# Fitting a nanobody to the helices and loops of a STAS domain

This site asks a binder to handle two kinds of chemistry at once. Its helices expose leucines and an isoleucine among small polar residues, while neighbouring loops carry acidic side chains and a phenylalanine. A binder has to cover the greasy surface without burying polar groups that lack a partner.

The target is a STAS domain-containing protein from Streptomyces: MESPKVTVRSDADGVYVVSCAGEFDQDTIGELGTICARLDSGAKLLVLDVKNVAFADSSFLNTLIRLRNTRPLVLEGPLPDQLSRLLTLTGALGLFEMRDDDAQAS

The starting binder is a nanobody (VHH): QVQLVEYGGGSVQAGGYLRLSCVASGSIFSNNVRGWYRQAPGKERELVASILNNGATLYADSVKGRFTISRDNAKNTVYLQMNSLKPEDTAVYYCAALEFTPRDKDYWGQGTQVTVSS

In silico complex, binder last:
């Protein structure tokens, strides 16, 4: 039901945070790919904030793997349950460096 | 009503090989993920290998370079080639078909025993 939303902010020199919200599948994943491609040579680190992803399928995972293979990438959680299930059951969870739960703030 | 049946389990000496197959009957969504999982006595079930609908494969670190997952969509079958088997690979092996749709259905086989003796 929820339309996907992808927003970008610059955090520090060369660090970009891309926030993903909503439902991501074959029909809706294109915007994420496009936005990430536009951050190309200037980015030292891409942080993909996935805490508000409501639904993700294998096409979302394929995009994450491609991004991870082509540039420094960190996922920012906590992982939503459905996405956590996708990553765990496919064996992809260990591929990604996670940045989540800021322990110094809690 | 989807049924998954595993074939190819058995006993083999360390260093040997086995090939498992998982035949699905019934209707599975074309965008499913297929995988092999294993559970040894007293341990939690763990992923062995998965194959995504676009053909990409993922492996547990403990089996990389030794095991290969593949699929034949015409036969609705997924395979696990297991080479250089070790006693640590001894477990019940389960195949699964995971539908990432709003319903998020999981289909599992009944399991097949693999025993690797030293």
């Amino acid at each position: 039901m929820e339309s996907p939303k992808v927003t970008v902010r610059s955090d520090a020199d060369g660090v970009y945070v891309v926030s993903c919200a909503g439902e991501f599948d074959q029909d809706t994943i294109g915007e994420l790919g496009t936005i990430c491609a536009r951050l190309d040579s200037g980015a030292k680190l891409l942080v993909l904030d996935v805490k508000n992803v409501a639904f993700a399928d294998s096409s979302f995972l394929n995009t994450l793997i491609r991004l991870r293979n082509t540039r420094p990438l960190v996922l920012e959680g906590p992982l939503p349950d459905q996405l956590s299930r996708l990553l765990t059951l496919t064996g992809a969870l260990g591929l990604f460096e996670m940045r989540d739960d800021d322990a110094q703030a809690s | 009503q989807v049924q998954l049946v595993e074939y190819g389990g058995g006993s083999v000496q360390a260093g040997g090989y086995l090939r498992l197959s998982c035949v699905a009957s019934g209707s599975i969504f074309s965008n499913n993920v297929r995988g092999w999982y294993r559970q040894a006595p007293g341990k939690e079930r763990e992923l062995v290998a998965s194959i995504l609908n676009n053909g990409a494969t993922l492996y547990a670190d403990s089996v990389k370079g030794r095991f290969t997952i593949s699929r034949d969509n015409a036969k609705n079958t997924v395979y696990l080639q297991m080479n250089s088997l070790k006693p640590e690979d001894t477990a019940v092996y389960y195949c699964a078909a995971l539908e990432f749709t709003p319903r998020d259905k999981d289909y599992w086989g009944q399991g097949t025993q693999v025993t690797v003796s030293s």

Numbering runs sequentially along each chain, with no antibody scheme. All structures and binding effects here come from computation, not measurement. Every edit is in the nanobody, and each mutant is compared with the parent sequence, meaning the best design up to that point.

At the outset, the nanobody's CDR2 lies along target Ser58, Leu61 and Asn62, and its CDR3 meets target Asp57, Arg85, Leu86 and Leu89. Its framework Tyr37 and CDR2 Ser50 hydrogen-bond to the backbone of target Leu89 and Thr90, respectively.

## 1. L52P and D106E

With L52P and D106E, the mutant is expected to be a weaker binder. In the parent sequence, CDR2 Leu52 rests against target Ser58 and Leu61, and CDR3 Asp106 forms a salt bridge with target Arg85. The mutant has no reliable pose. Proline may distort the loop, or the longer glutamate may misplace its charge.

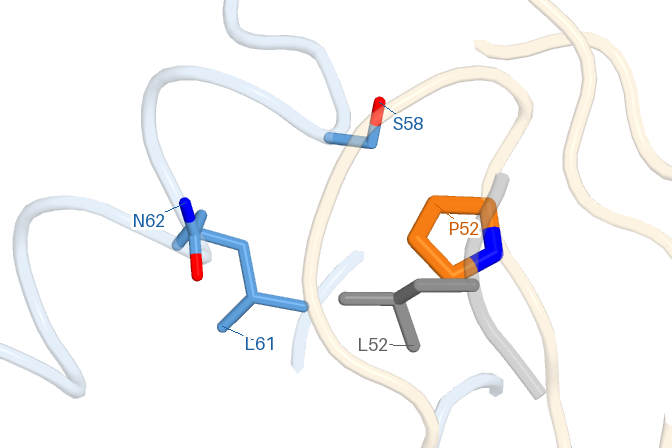
L52P near target Ser58, Leu61 and Asn62, with the old side chain gray, the new one orange and the target's residues blue. In every panel, a dashed line is a polar contact in that particular model; a bond that most other predictions lack is treated as absent in the text.

## 2. N54H and F100I

Pairing N54H with F100I is also expected to give a weaker binder. CDR2 Asn54 normally hydrogen-bonds to target Asn62, while CDR3 Phe100 lies against target Asp57 and Leu86. No dependable placement emerges, so the cost could come from the bulkier histidine, the lost aromatic ring or both.

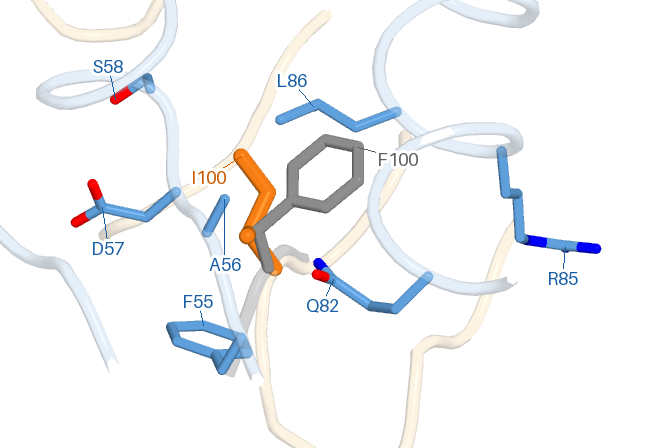
F100I beside target Asp57, Arg85 and Leu86.

## 3. N54S and P102G

The N54S, P102G mutant is expected to bind about as well as the parent sequence, which stays in place. Ser54 only grazes target Asn62, and CDR3 Gly102 brushes target Phe55 as proline does. Nanobody Asn53 loses its hydrogen bond to target Ser58, while nanobody Leu58 picks up target Ile65. The Asn54 hydrogen bond therefore looks dispensable here.

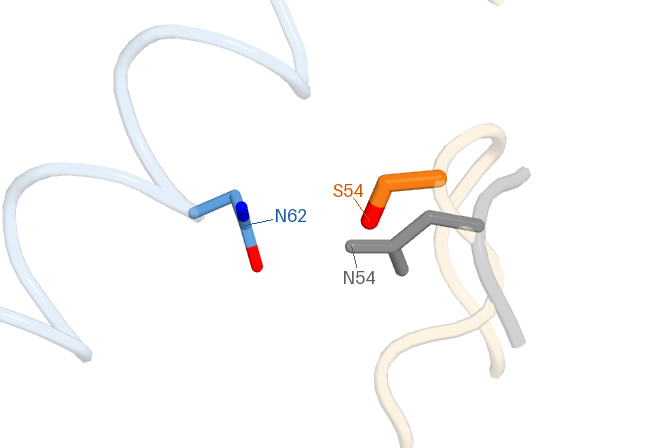
N54S next to target Asn62.

## 4. L58R and L98G

A much weaker binder is expected from L58R with L98G. The edits remove CDR2 Leu58 from target Thr90 and Ala92, and CDR3 Leu98 from target Leu89. The complex cannot be modelled with confidence. Trading nonpolar side chains for a charge and a gap plausibly hurts, though their shares cannot be separated.

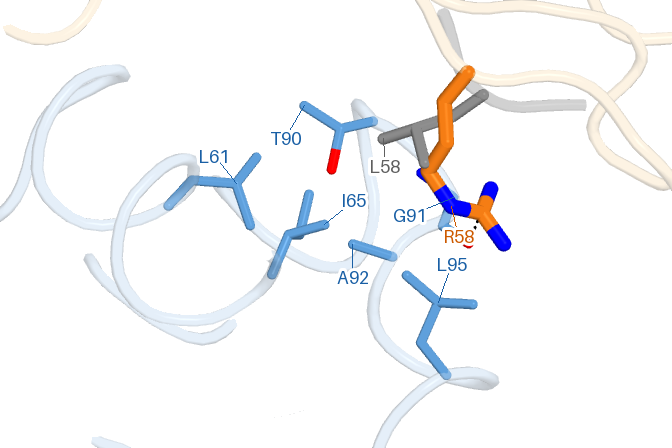
L58R among target Ile65, Thr90, Ala92 and Leu95.

## 5. L52G

On its own, L52G is expected to make a far weaker binder. Glycine leaves no side chain to cover target Ser58 and Leu61, and the pose becomes uncertain. Lost packing and a floppier CDR2 are both reasonable explanations.

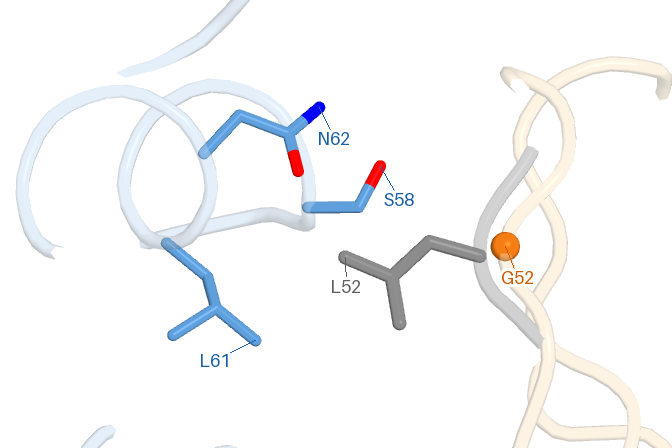
L52G near target Ser58, Leu61 and Asn62, with the mutant laid onto the parent sequence's pose.

## 6. L52F

The L52F mutant is likewise expected to be a much weaker binder. Phenylalanine keeps the position hydrophobic, yet no trustworthy pose replaces the one with leucine against target Ser58 and Leu61. The larger, rigid ring may not fit this particular arrangement of the interface.

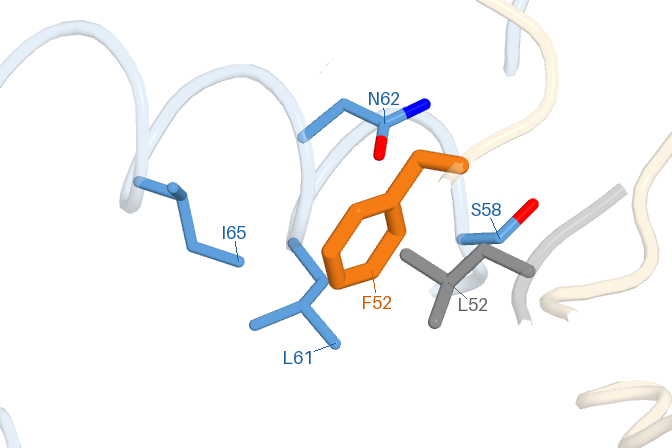
L52F near target Ser58, Leu61, Asn62 and Ile65.

## 7. L58F

L58F is expected to produce a stronger binder, and this mutant becomes the parent sequence. Where leucine touches target Thr90 and Ala92, the new CDR2 phenylalanine spreads over target Ile65, Gly91, Ala92 and Leu95. Small glycine and alanine residues let a flat ring approach closely, and the flanking aliphatic side chains give it nonpolar surface to bury, which probably explains the gain.

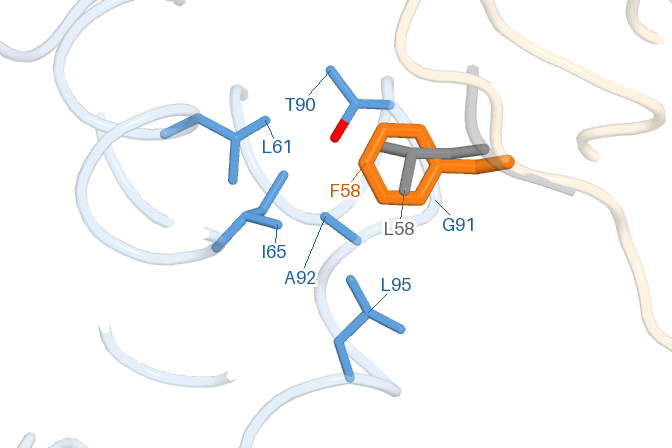
L58F among target Ile65, Gly91, Ala92 and Leu95.

## 8. T101S

Expected binding is essentially unchanged by T101S, and the edit is not kept. Threonine and serine at this CDR3 position both merely skim target Phe55, so the missing methyl group seems to contribute little.

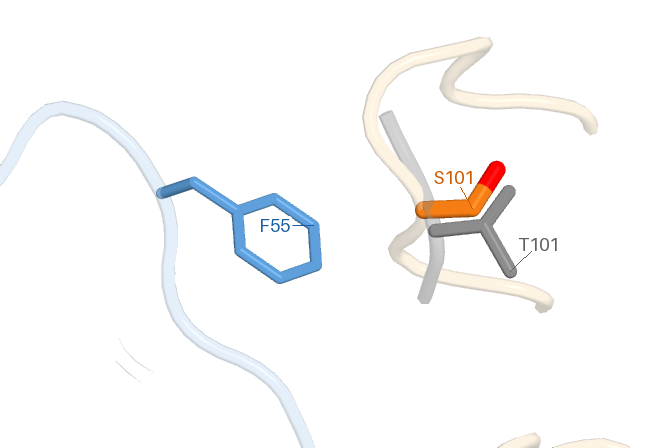
T101S beside target Phe55.

## 9. P102L and D104G

Together, P102L and D104G yield what is expected to be a weaker binder. In the current parent sequence, CDR3 Pro102 sits against target Phe55 and Asp104 pairs with target Arg85. The mutant's placement is unresolved. Removing a proline and adding a glycine could loosen the loop, and the acidic partner for that arginine is also gone.

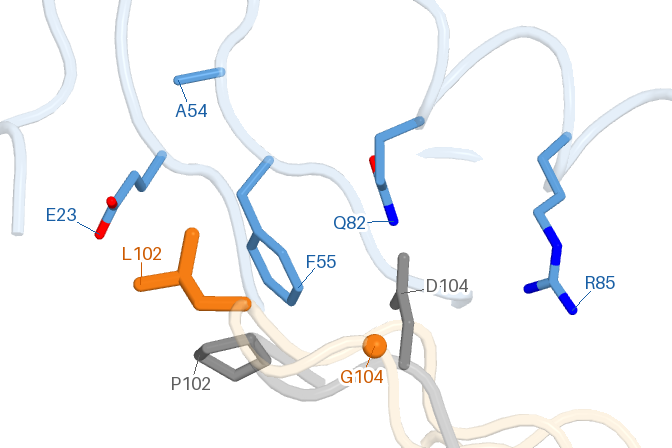
P102L and D104G near target Glu23, Phe55 and Arg85.

## 10. L52F and P102K

Combining L52F with P102K is expected to give a stronger binder, and both edits carry forward. The pose shifts. Nanobody Phe52 reaches target Leu61, Ile65, Thr90, Ala92 and Leu95, where leucine touches only Leu61. Nanobody Lys102 keeps the contact with target Phe55 and adds a salt bridge to target Glu23, a good use of lysine's nonpolar stem and charged tip.

CDR1 gains contacts with target Gln26, Ser59 and Asn62. In exchange, nanobody Asn54 loses its hydrogen bond to target Asn62, and nanobody Phe58 leaves target Ile65. Since L52F alone fares badly in mutant 6, the ring's fit presumably depends on Phe58, Lys102 or the shifted pose they accompany.

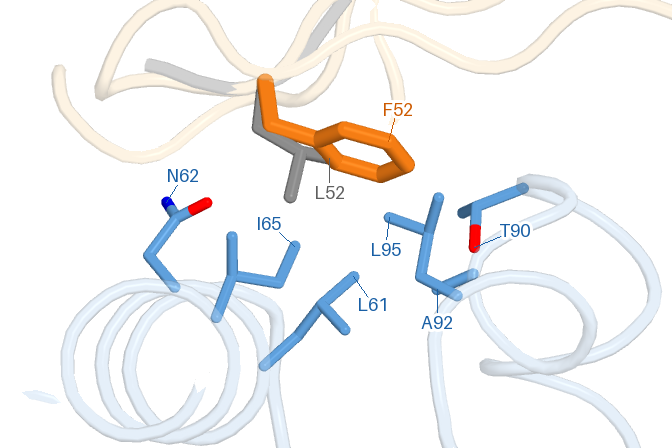
L52F among target Leu61, Ile65, Thr90, Ala92 and Leu95, with the old binder laid onto the new pose.

## 11. S50H and E99N

S50H plus E99N is expected to leave a far weaker binder. CDR2 Ser50 hydrogen-bonds to the backbone of target Thr90, and CDR3 Glu99 holds target Ser58 through its main chain. No credible pose remains. Asparagine could in principle keep main-chain bonds, so crowding by histidine is a plausible but unisolated cause.

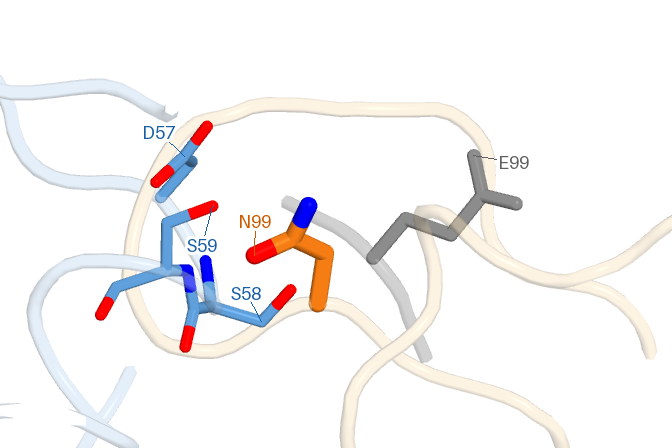
E99N near target Asp57, Ser58 and Ser59, with the mutant laid onto the parent sequence's pose.

## 12. N53S and F58I

The mutant carrying N53S and F58I is expected to be a weaker binder. In CDR2, Ser53 makes no lasting contact, whereas asparagine lies against target Asn62 and bonds to it through the backbone. Ile58 still covers target Gly91 and Leu95 and adds Ala92, but nanobody Phe52 withdraws from target Ala92 and Leu95. Either lost polar contact or poorer packing between positions 52 and 58 could be responsible.

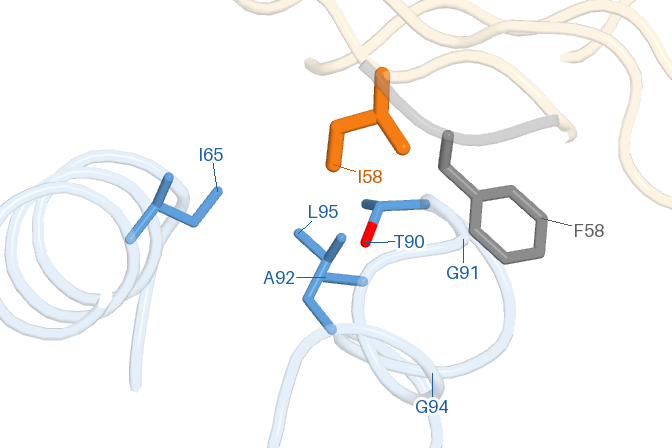
F58I near target Gly91, Ala92 and Leu95.

## 13. E99D and F100L

With E99D and F100L, expect a much weaker binder. Nanobody Asp99 keeps only part of the hydrogen bonding to target Ser58. Leu100 touches just target Leu86, while phenylalanine also covers Asp57, Leu89 and Thr90. Packing is lost elsewhere too, including nanobody Tyr37 on target Leu89 and nanobody Phe58 on target Leu95. The interface appears to loosen broadly, and neither edit can be singled out.

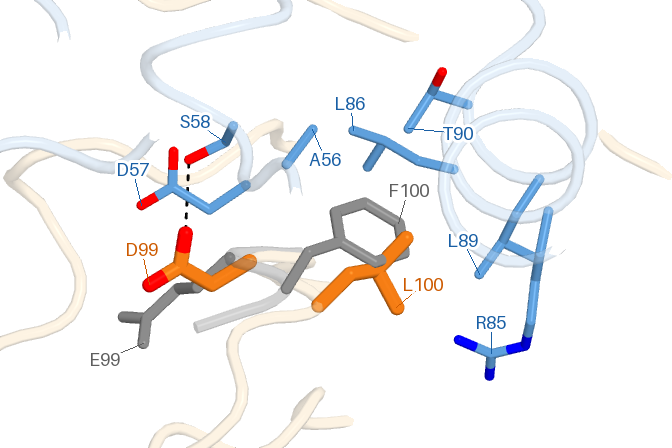
F100L and E99D near target Asp57, Ser58, Leu86, Leu89 and Thr90.

## 14. F52Y

F52Y is expected to bind comparably, so phenylalanine stays. Tyrosine retains the packing on target Leu61, Ile65, Ala92 and Leu95 and hydrogen-bonds to the backbone of target Thr90 and Ala92. Nanobody Tyr37, however, stops packing against target Leu89. The new bonds may only repay that loss and the cost of stripping water from the hydroxyl.

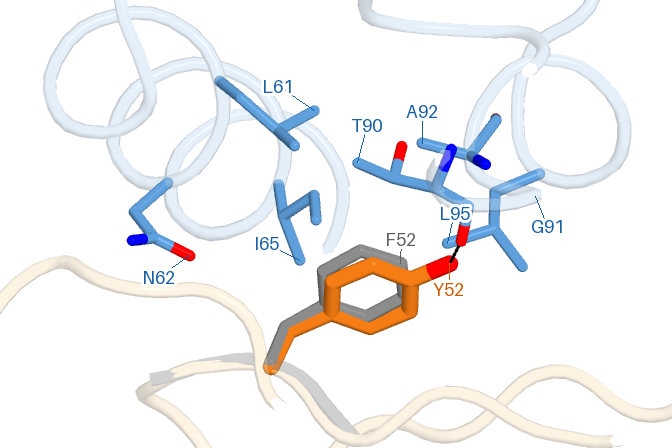
F52Y among target Leu61, Ile65, Thr90, Ala92 and Leu95.

## 15. F52N and E99H

A far weaker binder is the expected result of F52N with E99H, and the pose is no longer well defined. Asparagine is small and polar for the greasy patch around target Leu61, Ile65 and Leu95. Histidine might also disturb CDR3 where it bonds to target Ser58.

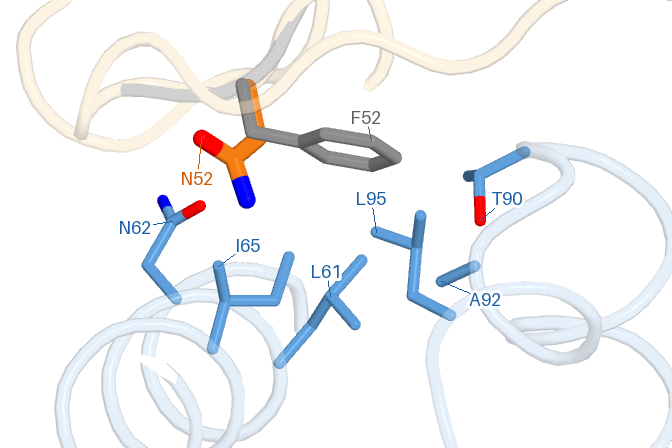
F52N near target Leu61, Ile65 and Leu95, with the mutant laid onto the parent sequence's pose.

## 16. T101S and D104I

T101S with D104I is expected to be a stronger binder and takes over as the parent sequence. Nanobody Ser101, like threonine, only brushes target Phe55 and Asp57. Asp104 has no steady partner by this stage, whereas Ile104 leans on target Gln26. Nanobody Arg103 gains a salt bridge to target Asp27, and nanobody Glu99 gains a hydrogen bond to target Ser58, though it also nears the like-charged target Asp57. Some CDR1 contacts fall away.

Removing an idle negative charge near an acidic loop makes chemical sense. With T101S neutral in mutant 8, D104I is the likelier contributor, although that comparison comes from an earlier background.

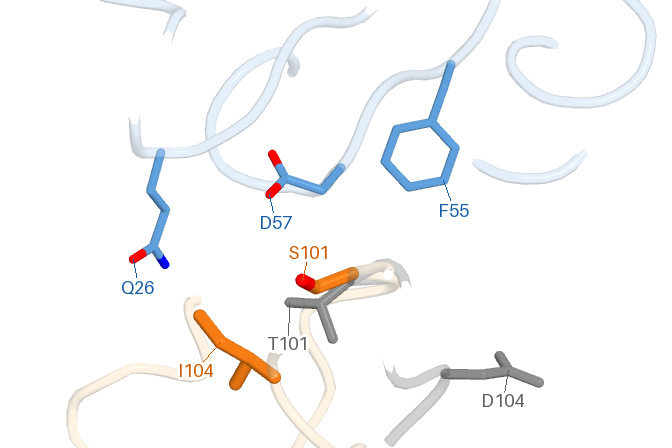
T101S and D104I near target Gln26, Phe55 and Asp57.

## 17. S101R

S101R is expected to make a much weaker binder. Serine makes only glancing contact with target Phe55 and Asp57, and with arginine no convincing pose is found. The nearby acid might seem inviting, but there may be room here only for something as small as serine or threonine.

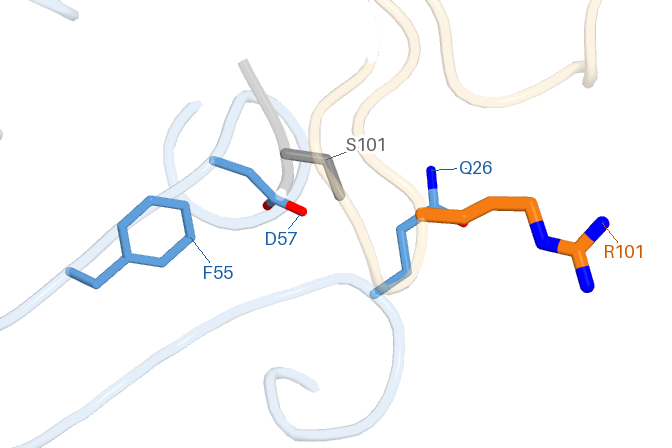
S101R near target Gln26, Phe55 and Asp57, with the mutant laid onto the parent sequence's pose.

## 18. E99N and F100I

The E99N, F100I mutant is expected to be about an equal binder, and the parent sequence is retained. Nanobody Asn99 keeps the backbone bonds to target Ser58, gives up the side-chain bonds to target Gln26 and Ser58, and removes the repulsion with target Asp57. Ile100 holds target Leu86 but loses Leu89 and Thr90.

Meanwhile, nanobody Asn31 gains backbone bonds to target Ser58 and Asn62, and nanobody Phe52 reaches target Leu95. These changes may cancel out. Tolerance of E99N here also adds to the suspicion of S50H in mutant 11.

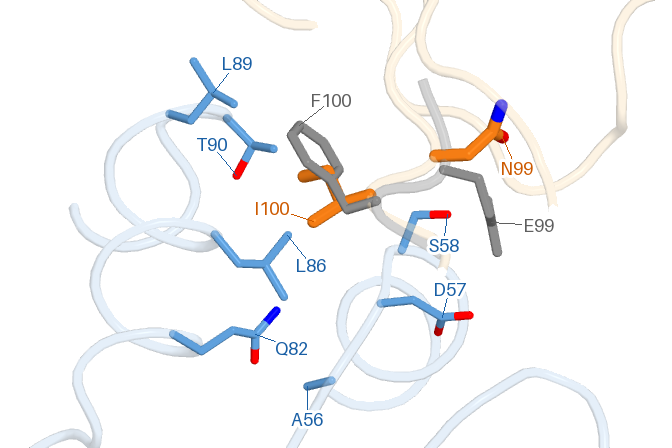
F100I and E99N near target Asp57, Ser58, Leu86, Leu89 and Thr90.

## What this target wants

The best design overall is mutant 16, carrying L52F, L58F, T101S, P102K and D104I: QVQLVEYGGGSVQAGGYLRLSCVASGSIFSNNVRGWYRQAPGKERELVASIFNNGATFYADSVKGRFTISRDNAKNTVYLQMNSLKPEDTAVYYCAALEFSKRIKDYWGQGTQVTVSS

It is expected to be a much stronger binder than the starting nanobody, with moderate confidence in the modelled interface.

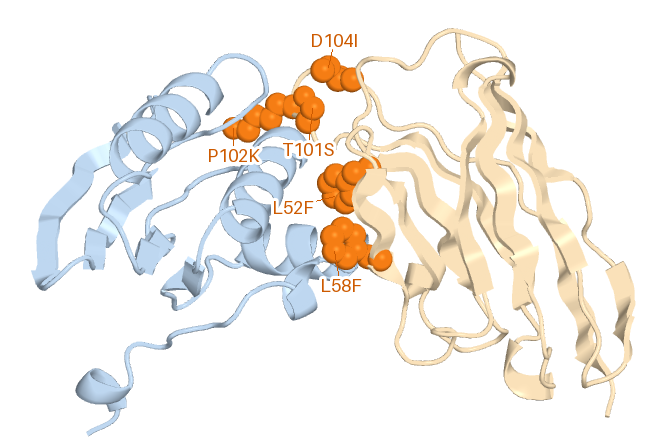
The final complex, with the target pale blue, the binder pale orange and side chains that differ from the start as orange spheres.

The predictions favor aromatic rings in CDR2 over the patch formed by target Leu61, Ile65, Ala92 and Leu95. Phenylalanine at nanobody position 58 has the cleanest support. Position 52 accepts phenylalanine or tyrosine, but only in the later background containing Phe58 and Lys102. In CDR3, Phe100 covers target Leu86, Leu89 and Thr90, though isoleucine is tolerated alongside Asn99.

Around that core, the favored design keeps hydrogen bonds from nanobody Tyr37 and Ser50 to the target backbone, and from the main chain at nanobody position 99 to target Ser58. It meets target Glu23 and Asp27 with Lys102 and Arg103, and places nonpolar Ile104 against target Gln26.

The predictions argue against glycine at nanobody position 52 and arginine at 101. Less directly, they disfavor a small polar residue at 52, bulk at 50, a charge at 58 and an unpartnered acid at 104. Positive charge appears useful where it can reach a target carboxylate without crowding the interface.